Side-chain swaps in a nanobody against a ribonuclease P protein

Target, the ribonuclease P protein component of a Fermentibacteria bacterium: MPEDARAGSVSYPKLNHRTLKKLNRRWQFEKLFRKGGYFRGKVLKARYSRNSLGCLRLGFSVSAKKGNAVKRNLFRRRLKQYSVEKEQKTGFDAVILPTVKLDAVVYREMISDMEKLCLLVENGAEES

Starting nanobody binder (both chains numbered sequentially): QVQLQESGGGLVQAGGSLRLSCAASGSDISDYFVGWYRQAPGKLRELVAAILVDGGTEYADSVKGRFTISRDNAKNTVYLQMNSLKAEDTAVYYCNALDIDGEPPPDYWGQGTQVTVSS

All structures, and all gains, losses and neutral effects described here, were computational estimates rather than measurements.

Trial 1. D28E and D31G changed two CDR1 aspartates, both salt-bridged to target Lys65. Predicted binding showed a loss relative to the starting design. The variant could not be placed reliably on the target. Removing one carboxylate and lengthening the other may have disrupted the pairing with Lys65.

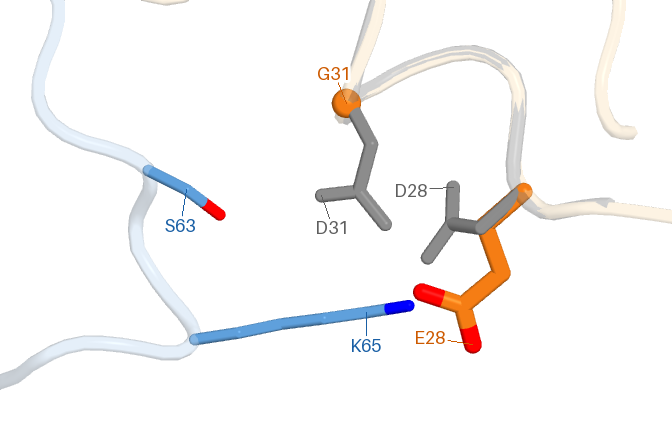
D28E and D31G near target Ser63 and Lys65, with old side chains gray, new ones orange and target residues blue. The close-ups each come from a single predicted structure, whose polar contacts are dashed; the discussion ignores those that don't recur across predictions.

Trial 2. G56D and E58R altered CDR2, where Gly56 grazed target Arg26 and Glu58 lay against Arg25, Arg26 and Trp27, salt-bridging Arg25. With both in place, predicted binding stayed about level, and neither was kept. Asp56 made no lasting contact, while Arg58 hydrogen-bonded to the target Leu23 backbone and rested on Arg26 and Phe29, perhaps offsetting the lost bridge.

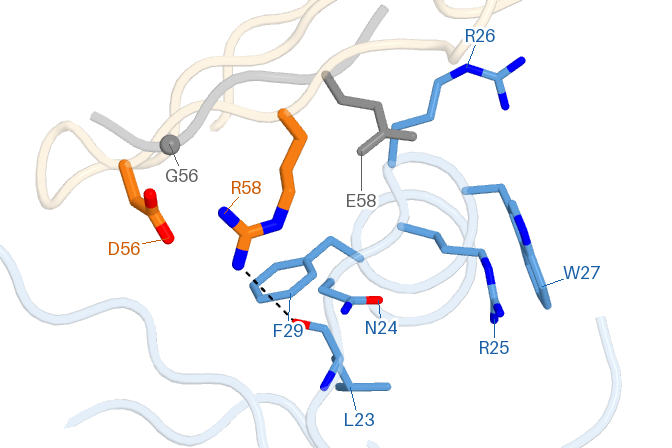
G56D and E58R beside target Leu23, Arg25, Arg26 and Phe29.

Trial 3. F33S removed a CDR1 ring that lay against target Arg26 and Glu30, and D107R reversed a CDR3 charge paired with target Arg34. The computed affinity declined, and no dependable pose emerged. Lost packing or repulsion between arginines could each have contributed.

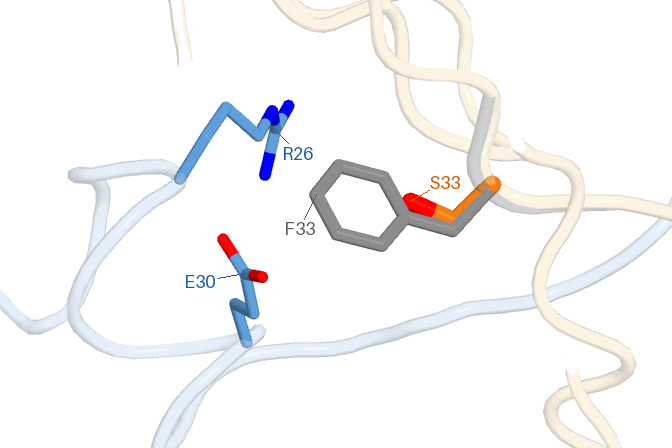
F33S near target Arg26 and Glu30.

Trial 4. E58D shortened the CDR2 acid paired with target Arg25, and E103F replaced a CDR3 glutamate resting on target Tyr38. The complex was predicted to be more stable, and this variant became the current lead. Asp58 retained the bridge and added a hydrogen bond to the target Arg26 backbone, while Phe103 lay against Tyr38. A shorter acid and an aromatic partner for tyrosine were both plausible benefits, but were not separated here.

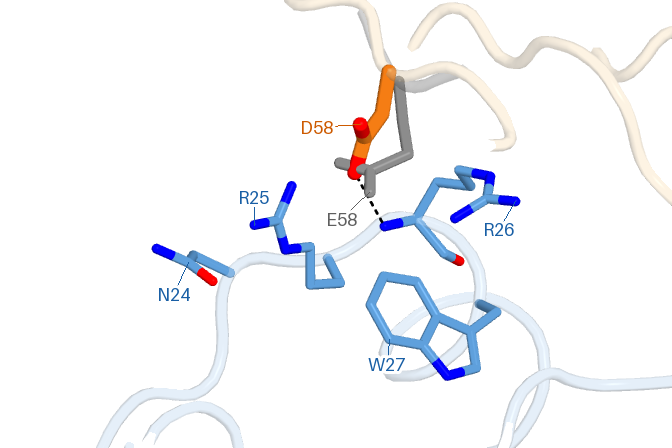
E58D beside target Arg25, Arg26 and Trp27.

Trial 5. D107N neutralized the CDR3 aspartate that bridged to target Arg34. Modelled binding showed a loss relative to the current lead. Asn107 only brushed Arg34. Since the amide was nearly the same size as the acid, the missing charge was the likely cause.

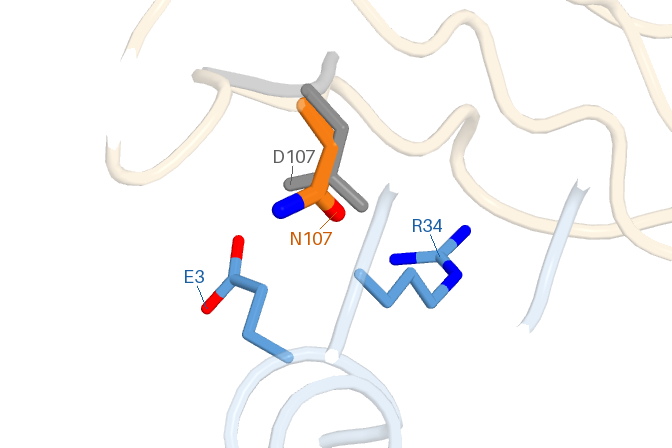
D107N with target Glu3 and Arg34.

Trial 6. Y59K replaced a CDR2 tyrosine that had no persistent target contact. With this swap, predicted binding rose, and the variant became the current lead. Lys59 made only slight contact with target Arg25, but binder Asp61 gained a salt bridge to that arginine, suggesting an indirect benefit.

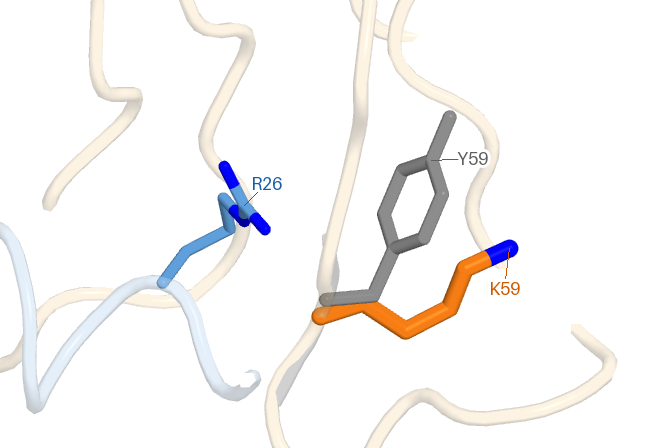
Y59K near target Arg26.

Trial 7. G102D and P105G changed two CDR3 residues that lightly touched target Arg47, with Pro105 also grazing target Phe33 and Arg34. The computed affinity declined sharply, and the variant had no reliable pose. Glycine permits unusual backbone angles and proline restricts them, so either swap may have disturbed the loop's shape.

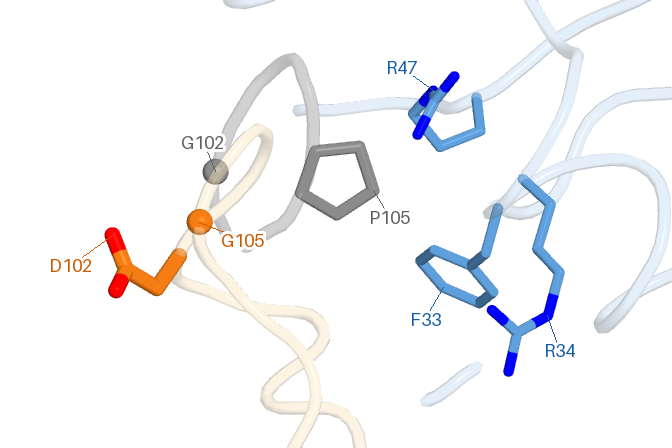
G102D and P105G near target Phe33, Arg34 and Arg47.

Trial 8. F103I replaced the CDR3 ring lying against target Tyr38 and Arg47. The resulting complex was predicted to be less stable. Ile103 still met Tyr38 but no longer packed against Arg47, suggesting that a flat ring covered the pair better than a branched chain.

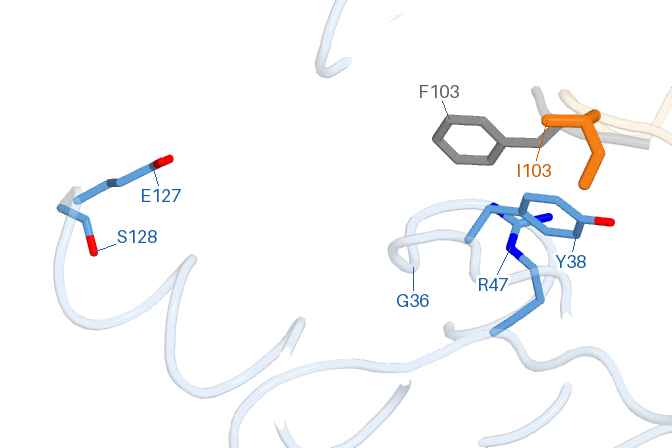
F103I beside target Gly36, Tyr38 and Arg47.

Trial 9. L98Y and G102Y introduced tyrosines into CDR3, where Leu98 sat against target Phe33 and Arg34 and Gly102 grazed Arg47. Predicted binding showed a large loss relative to the current lead. No trustworthy pose was found, possibly because the added bulk did not fit at one or both sites.

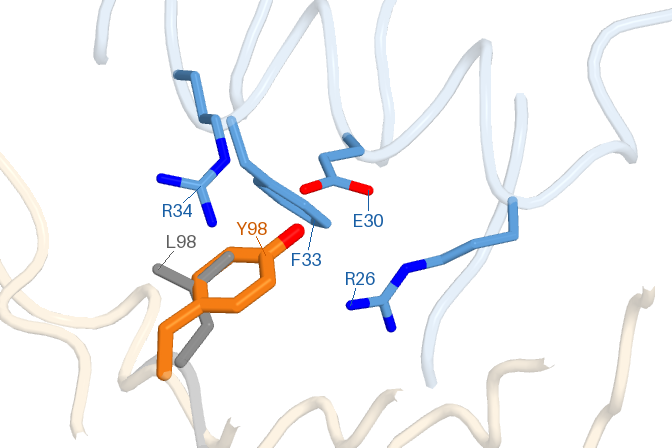
L98Y near target Glu30, Phe33 and Arg34.

Trial 10. D101E lengthened the CDR3 acid salt-bridged to target Lys45. With Glu101 in place, modelled binding rose, and the variant became the current lead. The same bridge persisted, so the contacts did not explain the gain, although the extra methylene may have eased its geometry.

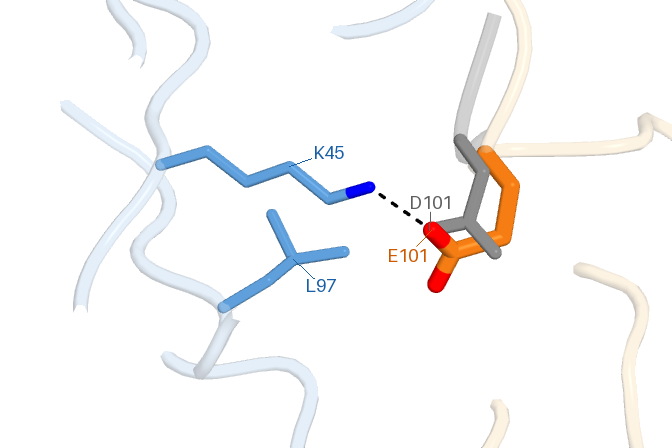
D101E near target Lys45 and Leu97.

Trial 11. K59Y restored the original CDR2 tyrosine at a position whose backbone now hydrogen-bonded to target Arg25. The predicted affinity declined sharply. That bond survived, but binder Leu47 and Asp58 gained contact with target Trp27, while binder Phe33, Tyr37 and Leu47 lost contacts with target Phe29, Glu30 and Arg26, respectively. The ring may have shifted how this face sat on the target helix.

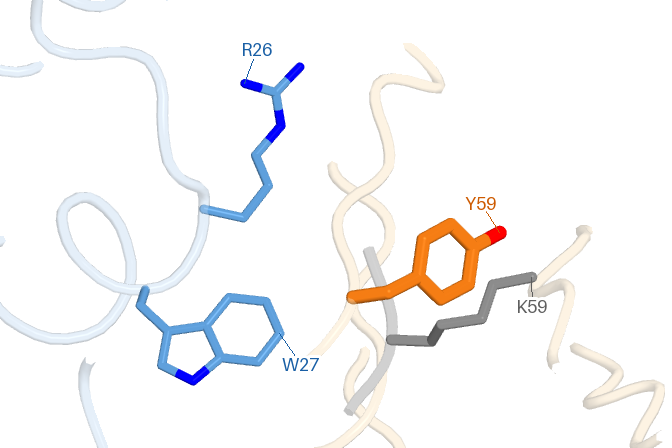
K59Y near target Arg26 and Trp27.

Trial 12. K59Y was combined with G102K, changing the CDR2 residue bonded to target Arg25 and the CDR3 glycine grazing target Arg47. The modelled complex was less stable than that of the current lead. Tyr59 merely brushed Arg26, Lys102 found no steady partner, and binder Phe33 again lost target Phe29. K59Y alone had cost more, so the loss could not be assigned to Lys102.

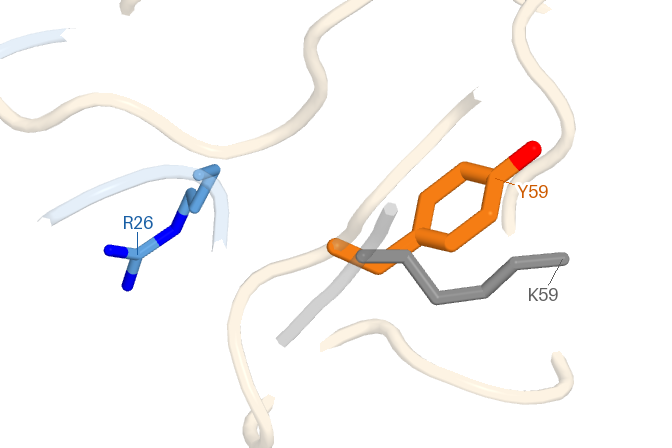
K59Y near target Arg26.

Trial 13. F103L placed leucine where the CDR3 phenylalanine lay against target Tyr38 and Arg47. Computed binding showed a large loss. Like isoleucine, Leu103 kept only the Tyr38 packing, and contacts around target Arg26 to Glu30 also rearranged. Hydrophobicity alone was apparently insufficient at this position.

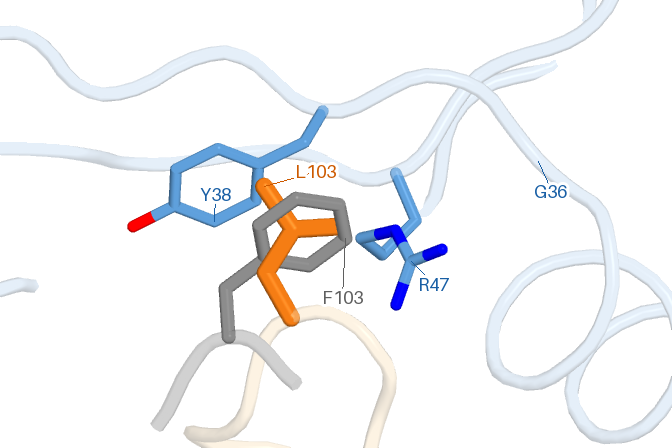
F103L beside target Gly36, Tyr38 and Arg47.

Trial 14. L98Y alone enlarged the CDR3 residue seated against target Phe33 and Arg34. With it in place, predicted binding fell steeply. Tyr98 kept both contacts and hydrogen-bonded to the target Phe33 backbone, but binder Asp58 lost its bridge to Arg26 and Lys59 its bond to Arg25. The larger ring may have displaced the binder, which could also account for trial 9.

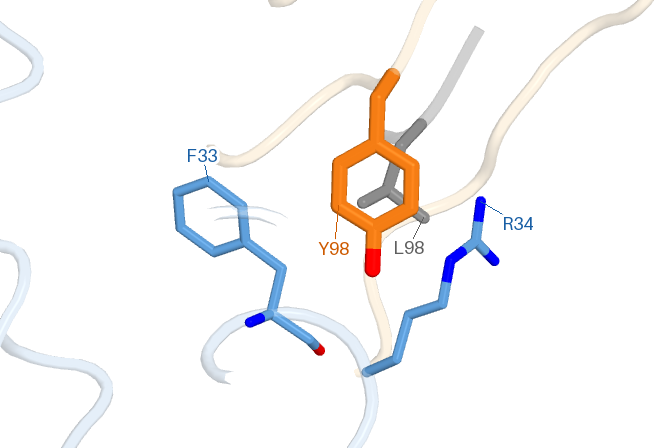
L98Y beside target Phe33 and Arg34.

Trial 15. D54W replaced a CDR2 aspartate at the edge of target Phe60, Val62 and Arg76, and I100Y a CDR3 isoleucine lying on target Phe33 and Leu97. The modelled affinity declined sharply. Trp54 reached target Phe29, Gly59, Phe60 and Arg76, and Tyr100 added Ser61. However, binder Phe33 and Tyr37 lost their packing on Glu30, and Tyr37 its hydrogen bond to Arg34. One or both rings may have gained contacts by unseating the central interface.

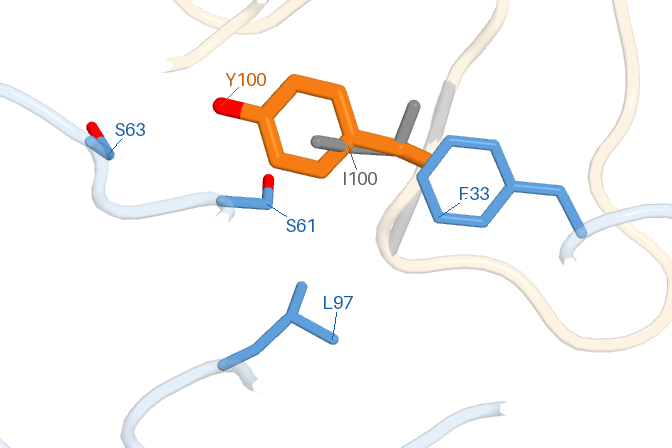
I100Y among target Phe33, Ser61, Ser63 and Leu97.

Trial 16. I29V trimmed a CDR1 residue with no consistent target contact. The complex was predicted to be about as stable as before, and the swap was not kept. Val29 likewise stayed clear of the target, which probably explained the tolerance.

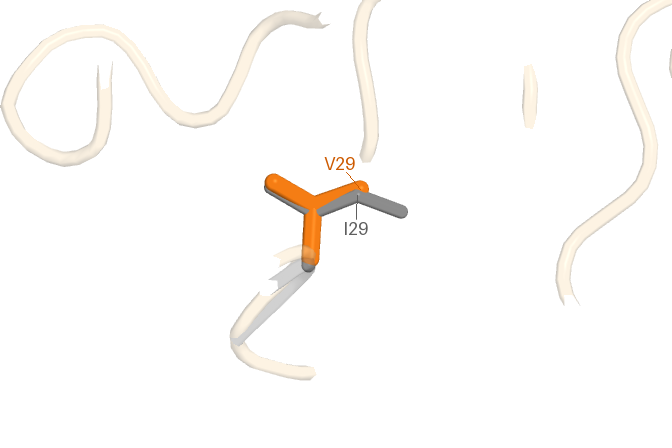
I29V, with no target residue close enough to be drawn.

Trial 17. D107L put a hydrophobic side chain in place of the CDR3 acid paired with target Arg34. Predicted binding showed a large loss. Leu107 rested against Arg34, but binder Tyr37 and Asn96 lost their hydrogen bonds to it, and new backbone bonds from Ile100 and Gly102 to target Arg47 did not compensate. The acid probably held Arg34 in position for its other partners.

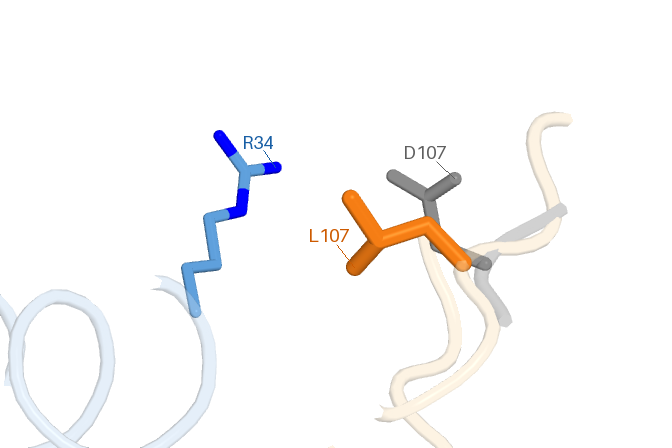
D107L beside target Arg34.

Trial 18. D107K substituted lysine for the same CDR3 partner of target Arg34. With it in place, computed binding fell steeply, and no credible pose was obtained. Exchanging attraction for repulsion was the likely cause, consistent with the losses for every other replacement of Asp107.

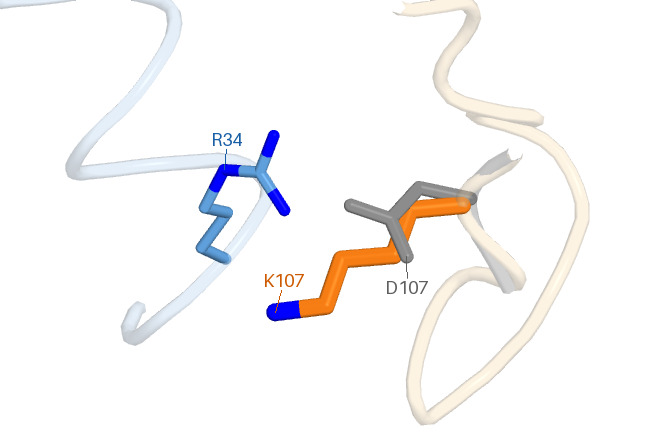
D107K near target Arg34.

The best design was that of trial 10, carrying E58D, Y59K, D101E and E103F. It had a confidently modelled interface and was predicted to bind far better than the starting nanobody.

Final sequence: QVQLQESGGGLVQAGGSLRLSCAASGSDISDYFVGWYRQAPGKLRELVAAILVDGGTDKADSVKGRFTISRDNAKNTVYLQMNSLKAEDTAVYYCNALDIEGFPPPDYWGQGTQVTVSS

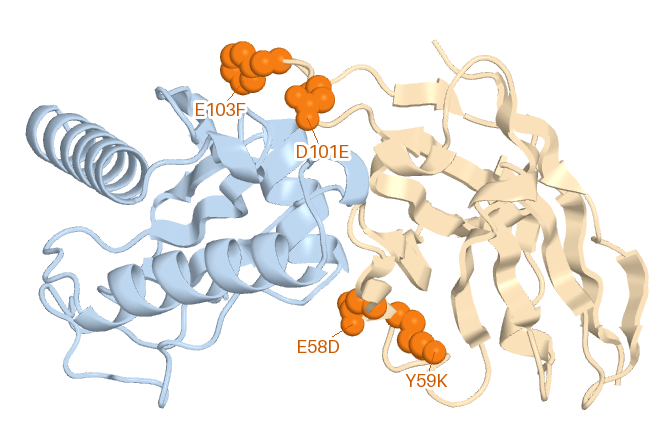
The final complex, with the target pale blue, the binder pale orange and side chains differing from the start as orange spheres.

Overall, the predictions favored acids facing the target's basic residues. The clearest case was binder Asp107 against Arg34, supported by hydrogen bonds from Tyr37 and Asn96. Glutamate was preferred to aspartate at binder position 101, opposite Lys45. Binder Asp58 and Asp61 engaged the Arg25 and Arg26 patch, although an acid at 58 was not shown to be essential, and Asp28 and Asp31 paired with Lys65. Beside Asp58, position 59 favored lysine over tyrosine, apparently indirectly.

The nonpolar contacts favored particular shapes: an aromatic ring at binder position 103 across target Tyr38 and Arg47, and leucine rather than tyrosine at 98 against target Phe33 and Arg34. The best design also retained binder Phe33 on the helix bearing Phe29 and Glu30, and Ile100 on target Phe33 and Leu97. The predictions argued against neutral or positive residues at 107, aliphatic residues at 103, and added bulk that gained local contacts at the expense of established ones. The paired swaps at 28 and 31, 54 and 100, and 102 and 105 were also disfavored, though their individual effects remained unresolved.